Designing a minibinder against a DUF3846 domain-containing protein from Subtercola

This site asks a helical binder to cover a largely nonpolar surface made from a helix, neighbouring strands and a proline-rich loop. Polar side chains and backbone groups are scattered through it, and burying them is costly unless they find partners.

Target sequence: MTRITGILIDAYGVLSTVSIDGTTSNTRLSGMYEHIECSTVDVIGLEDGIDVWVDDEGLYMQEPNPTLTGMLRLTRPFQTHLSGAGLFLTTDDEGETLPLTPEQIATVIGWWQVASGVPAPTAA

Starting binder sequence: HEEERAELEREIEKTRQNYETFANAVEDFAEIVEEDGSENSEEDLAFLIGNLIALYEYLQELLAQQ

This is the structural model for those sequences.
Amino acid sequence: MTRITGILIDAYGVLSTVSIDGTTSNTRLSGMYEHIECSTVDVIGLEDGIDVWVDDEGLYMQEPNPTLTGMLRLTRPFQTHLSGAGLFLTTDDEGETLPLTPEQIATVIGWWQVASGVPAPTAA
Amino acid sequence: HEEERAELEREIEKTRQNYETFANAVEDFAEIVEEDGSENSEEDLAFLIGNLIALYEYLQELLAQQ
């Protein structure tokens, strides 16, 4: 059994660490659908080899996700918004989905801190 | 005055929720760092723990204003 560790930002902007069964492409896709709560996925490349997977029909069928949108906008210009949950993963040179590395996990958590408005210790 | 109190209460609740989310994320990351063992991941953990402590202190400052 191959486990793929990723970071989920749910539809309410809550970050969690998730594990997907990567034994086969079918178990991997099923895990992605389950966590994102969709039936069709799309992928957006960010920085540092990190990808975010989202509901391909999210703009039509899901509510906006300001936290997820803010995280993406830290890495690139983005004219519209993201909706629904986002699942952060990485990919190897052959296009296979991989677990986030510890460095990539720390990076995603950092993006979440900024996008969630986690303040510096004291506002003067 | 009533608007200022309501804004403080909203900021406290938001900060509390963010603290709980962040604390859980740091806890999960600490387990990953333990398995990984690299100096780089330990440095990342220390940085995140420092940020979590800062957030806790901010929450305490807000609570003191009630």

All structures and binding changes here are a computational model's predictions, not observations. Each mutant is made from the current lead, initially the starting design, and compared with it. Mutated positions always belong to the binder.

1. T to I at position 21 gives a predicted gain. On the binder's first helix, both side chains rest against target V14, L15 and W112. Replacing a hydroxyl with more hydrocarbon probably suits this greasy patch. The mutant becomes the current lead.

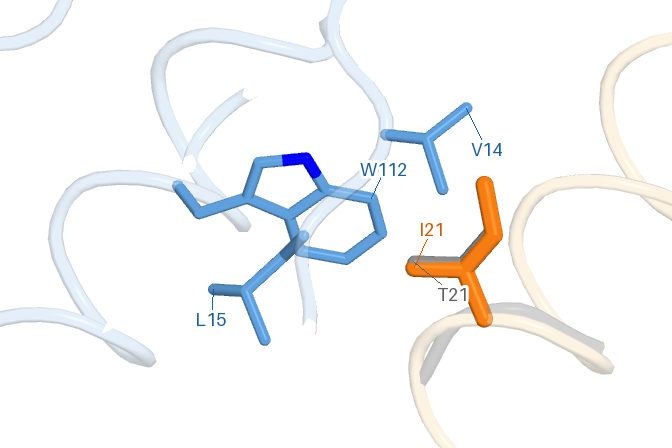
T to I at position 21 beside V14, L15 and W112, with the old side chain gray, the new one orange and target residues blue. The close-ups each come from a single predicted structure, whose polar contacts are dashed; the discussion ignores those that don't recur across predictions.

2. N to L at position 40 causes a large predicted loss. N40, on the second helix, only grazes target E103, and the mutant cannot be placed reliably on the target. So faint a contact does not explain the loss, and the mutation is dropped.

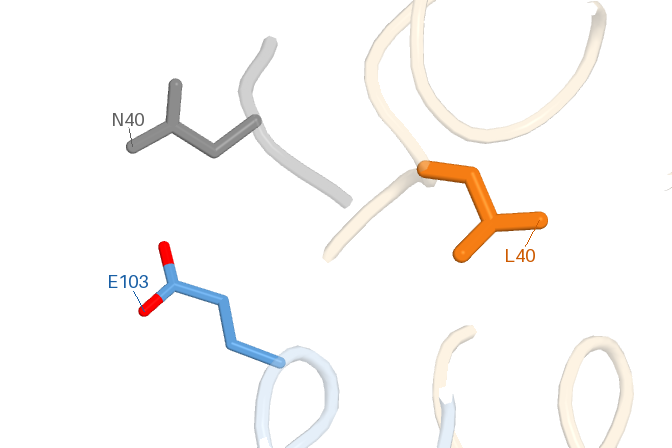
N to L at position 40, overlaid on the earlier pose near target E103.

3. D to E at positions 36 and 44, L to A at position 48 and L to M at position 55 together bring a large predicted loss. In the lead, D36 meets target P102, D44 meets A106, L48 covers A106 and I109, and L55 touches V118. The mutant has no dependable binding mode. Shortening L48 may leave a gap, but no single mutation can be blamed.

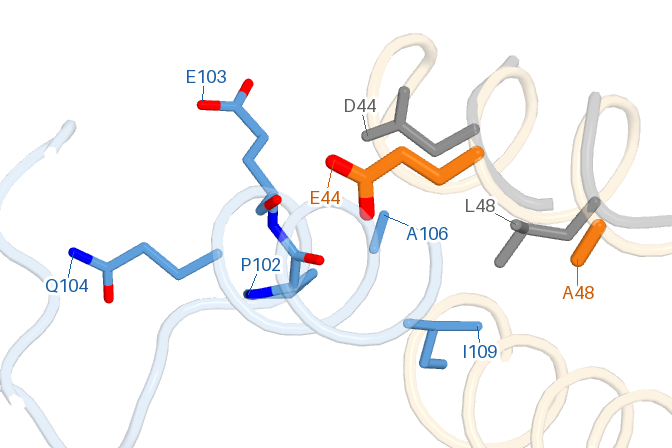
L to A at position 48 and D to E at position 44, overlaid near target E103, A106 and I109.

4. With F to N at position 29 and D to E at position 36, the predicted loss is large. The lead's F29 ring lies across target P102, I105 and A106, with D36 also at P102. The mutant's placement is uncertain. A small amide would cover this nonpolar surface poorly, though its effect is not isolated.

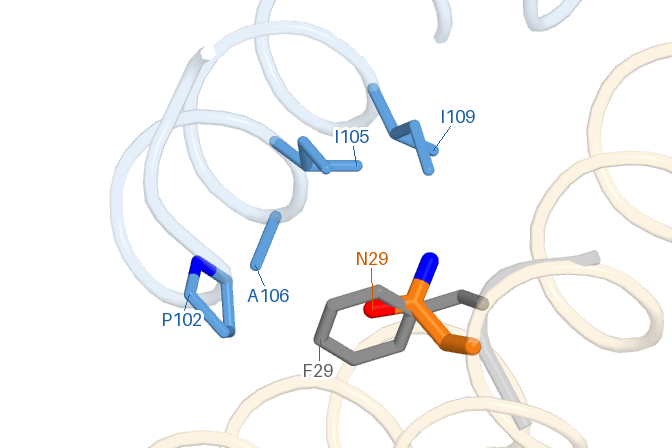
F to N at position 29, overlaid near target P102, I105 and A106.

5. F to Y at position 22 and D to P at position 44 produce a large predicted loss. F22 sits against target I109, W112 and Q113, and D44 against A106. No trustworthy complex emerges. Either a buried hydroxyl or a proline disturbing the second helix could be responsible.

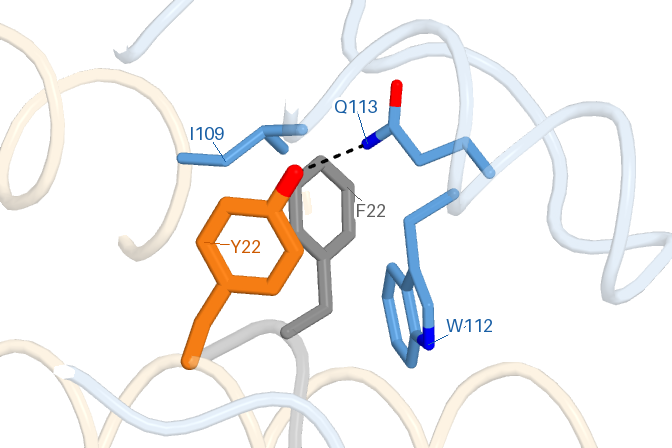
F to Y at position 22 beside target I109, W112 and Q113.

6. I to W at position 21, F to N at position 22, D to H at position 28 and A to W at position 54 give a large predicted loss. The binder shifts. W21 leaves target V14, L15 and W112 for V114, while N22 leaves W112 and Q113 and hydrogen-bonds to the target's A106 backbone. H28 loses the hydrogen bond to target T17, and W54 moves from target P121 to P102 and E103. These new contacts apparently cannot replace the original fit.

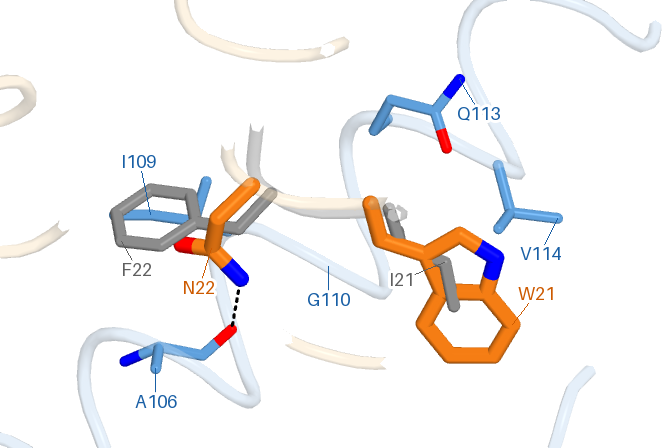
I to W at position 21 and F to N at position 22, with the old binder overlaid on the new pose near target A106, I109 and V114.

7. Combining I to V at position 32 with A to R at position 54 leads to a large predicted loss. I32 and A54 touch target P102 and P121, respectively, and the mutant's position is unresolved. Valine may fall short, or arginine may crowd the target's loop.

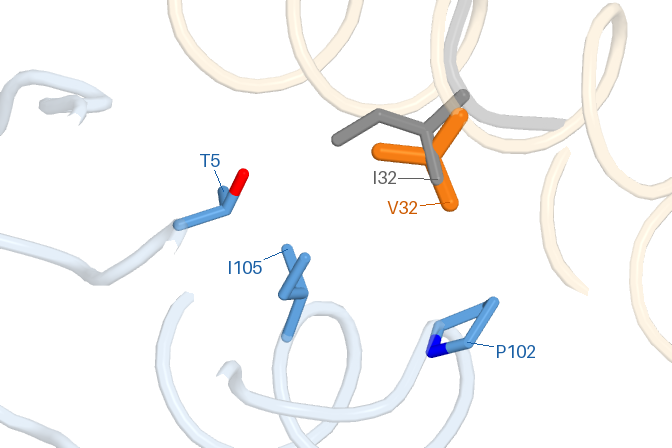
I to V at position 32, overlaid near target P102 and I105.

8. F to R at position 22, A to P at position 25, F to L at position 29 and Y to A at position 58 incur a large predicted loss. Gone are the rings facing target W112, P102 and P119, while proline enters the first helix where A25 brushes target L15 and I109. With no reliable complex, lost contact and helix distortion cannot be separated.

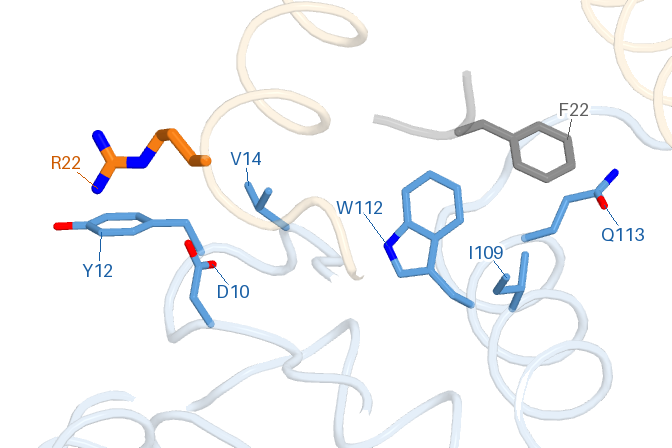
F to R at position 22, overlaid near target I109, W112 and Q113.

9. F to Y at position 22 with Y to Q at position 58 shows a large predicted loss. The lead's rings meet target I109, W112 and Q113 from position 22 and P119 from position 58. The mutant finds no convincing orientation. Both tyrosine mutants at position 22 fare poorly, which casts suspicion on the hydroxyl, but each carries another mutation.

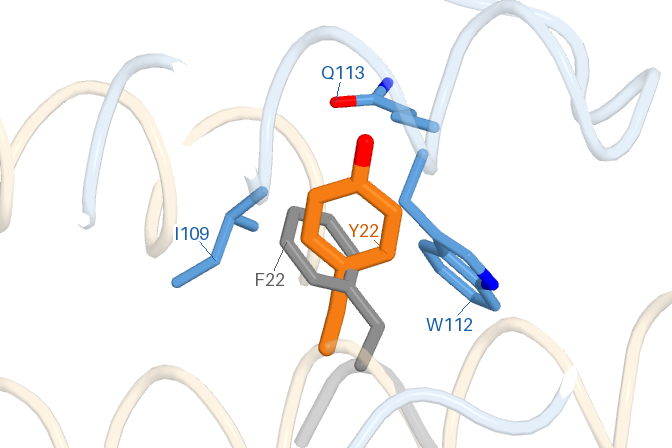
F to Y at position 22, overlaid near target I109, W112 and Q113.

10. N to E at position 40 and N to D at position 51 yield a predicted gain. D51 retains the hydrogen bond to target Q113 but loses the asparagine's wider contact with Q113 and P121. A carboxylate may be the better acceptor. E40 lies against target E103, where like charges should repel, so the contacts leave the gain partly unexplained. Both mutations enter the current lead.

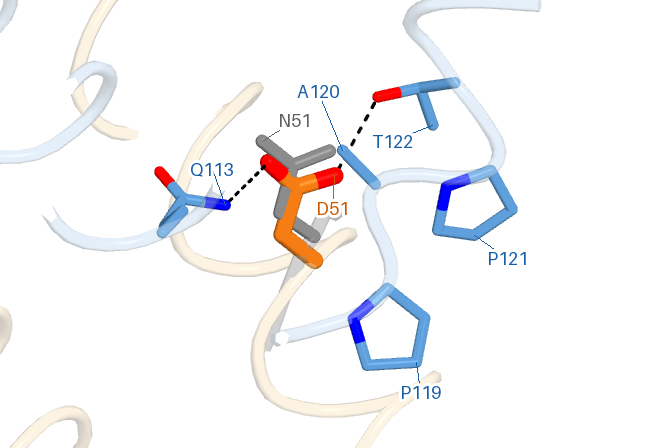
N to D at position 51 beside target Q113 and P121.

11. For I to F at position 21 and D to A at position 51, the predicted loss is large. Alanine cannot hydrogen-bond to target Q113, and a rigid ring may fit V14, L15 and W112 less well than isoleucine. The modelled complex is too uncertain to say which matters more.

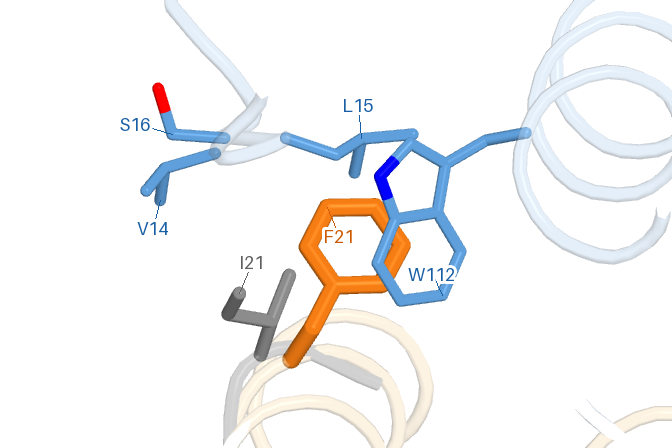
I to F at position 21, overlaid near target V14, L15 and W112.

12. F to L at position 22 leaves predicted binding essentially unchanged. Leucine keeps target W112 and Q113 while letting go of I109 and V118, suggesting that a smaller nonpolar side chain suffices here. The current lead retains F22.

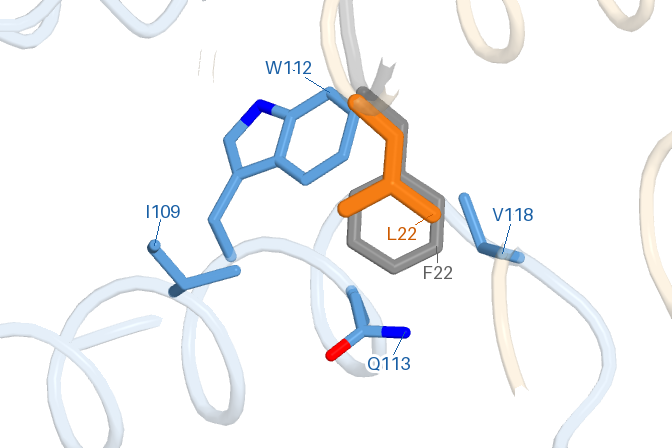
F to L at position 22 among target I109, W112, Q113 and V118.

13. D to E at position 28 and F to Y at position 29 result in a large predicted loss. D28 hydrogen-bonds to target T17, and F29 contacts P102 and I105. The mutant cannot be positioned with confidence. The longer acid could miss its partner, or the hydroxyl could disturb the ring's fit.

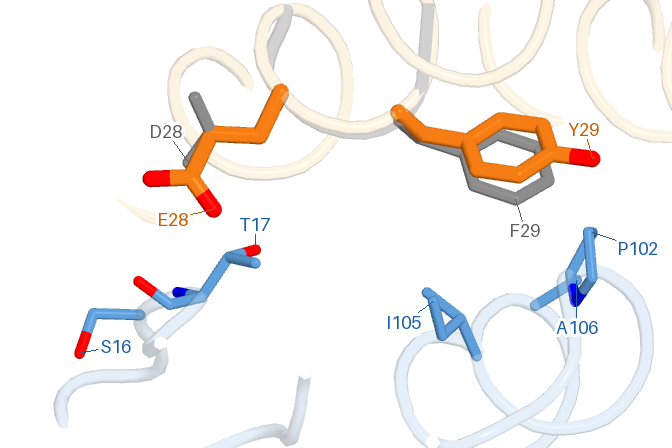
D to E at position 28 and F to Y at position 29, overlaid near target T17, P102 and I105.

14. Q to R at position 17, F to L at position 22, D to L at position 44 and F to E at position 47 deliver a predicted gain. Binder Q17 had no stable partner, whereas R17 hydrogen-bonds to the target's Y12 backbone. L44 extends its contact from target A106 to E103, L22 holds W112 and Q113, and position 47 stays off the target. Elsewhere, D51 gains contact with target Q113, while I32 loses P102 and L55 loses P119. Since L22 alone was neutral, R17 and L44 are plausible contributors, though neither is isolated. All four mutations pass into the current lead.

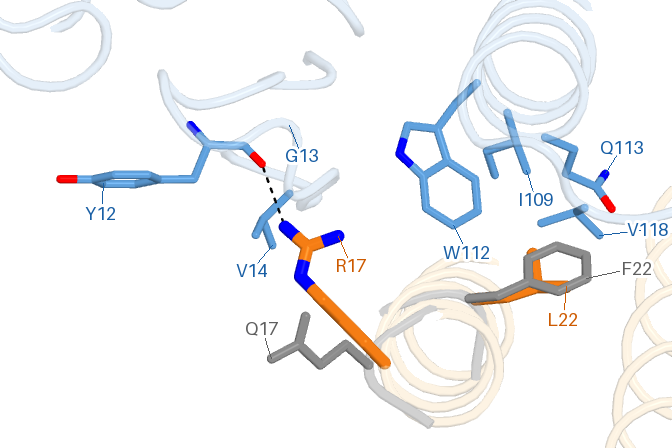
F to L at position 22 and Q to R at position 17 near target Y12, W112 and Q113.

15. K to N at position 14 and A to M at position 54 make no appreciable predicted difference. K14 skims target S116 and G117, and N14 skims only S116. M54 meets target P121 more fully than alanine does, but the pair brings no net benefit and is not kept.

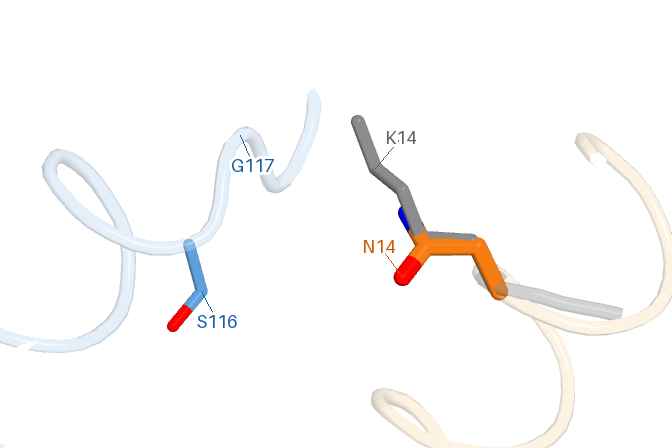
K to N at position 14 near target S116 and G117.

16. With T to S at position 15 and E to R at position 61, predicted binding holds level. Neither position touches the target consistently, before or after, which probably explains the tolerance. The current lead stands.

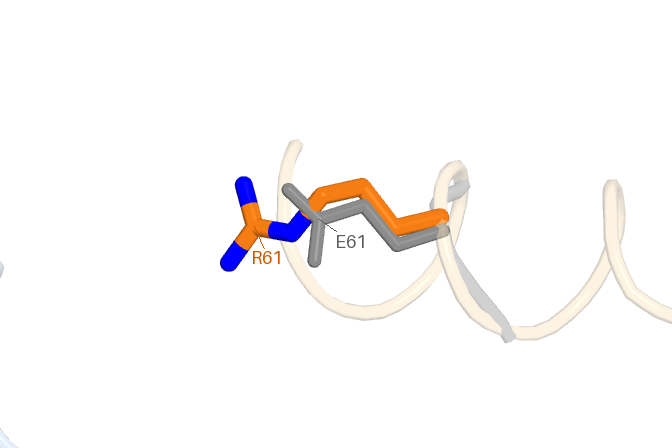
E to R at position 61, with no target residue near enough to draw.

17. K to N at position 14 and I to Y at position 21 cause a large predicted loss. Y21 keeps target V14 and W112 but loses L15, N14 has no lasting contact, and binder R17 loses its bond to the target's Y12 backbone. Because N14 was tolerated in mutant 15, the bulky tyrosine is the likelier cause.

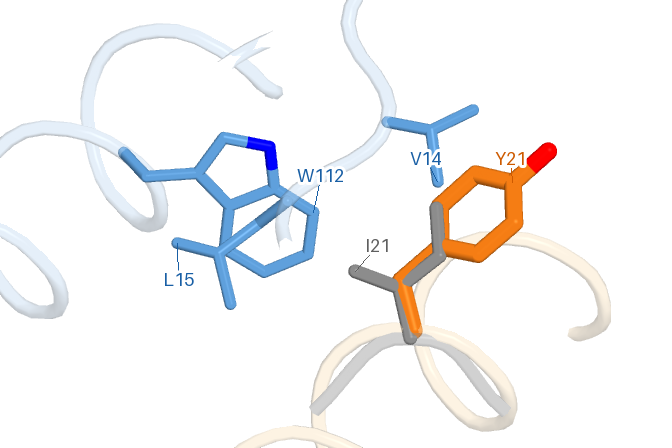
I to Y at position 21 beside target V14, L15 and W112.

18. F to Y at position 29, alone, brings a large predicted loss. The ring keeps target I105 but loses P102, as does binder S41. The added hydroxyl seems to spoil a close nonpolar fit, and could also account for mutant 13.

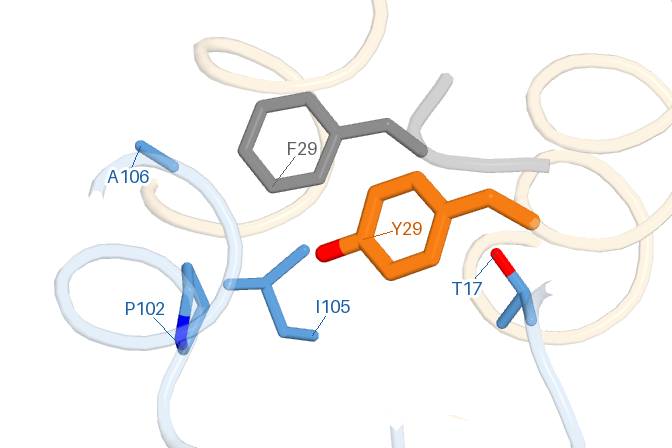
F to Y at position 29 beside target P102 and I105.

19. I to K at position 21 gives a large predicted loss. Of target V14, L15 and W112, lysine retains only W112. Binder R17 and N18 lose their hydrogen bonds to the target's Y12 and S116 backbones, and N18 leaves W112. A charge in this nonpolar patch appears to unsettle its neighbours too.

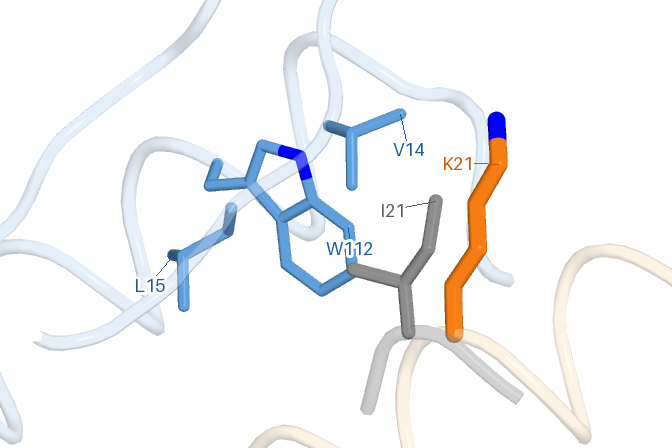
I to K at position 21 beside target V14, L15 and W112.

The best design is mutant 14, which also inherits the mutations of mutants 1 and 10. It shows a large predicted gain over the start and a confidently modelled interface.

Final binder sequence: HEEERAELEREIEKTRRNYEILANAVEDFAEIVEEDGSEESEELLAELIGDLIALYEYLQELLAQQ

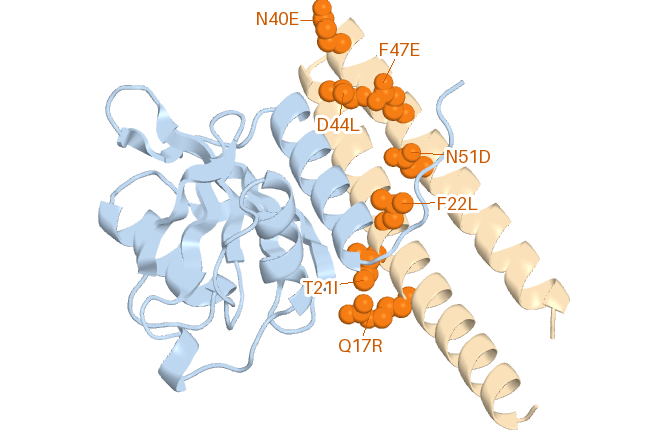
The final complex, with the target pale blue, the binder pale orange and side chains that differ from the start as orange spheres.

The predictions favor a well-fitted nonpolar core on the binder's first helix: isoleucine at position 21 against target V14, L15 and W112, leucine or phenylalanine at position 22 against W112 and Q113, and phenylalanine at position 29 against P102 and I105. On the second helix, L44, L48, L55 and Y58 cover target A106, I109, V118 and P119, respectively, although none is tested alone.

Around this core, the favored design places polar side chains with specific partners: R17 and N18 bond to the target's Y12 and S116 backbones, and D51 to its Q113. The predictions argue against lysine at position 21, tyrosine at position 29 and leucine at position 40. Less directly, they discourage aromatic rings at position 21, polar groups at position 22 and proline within the helices.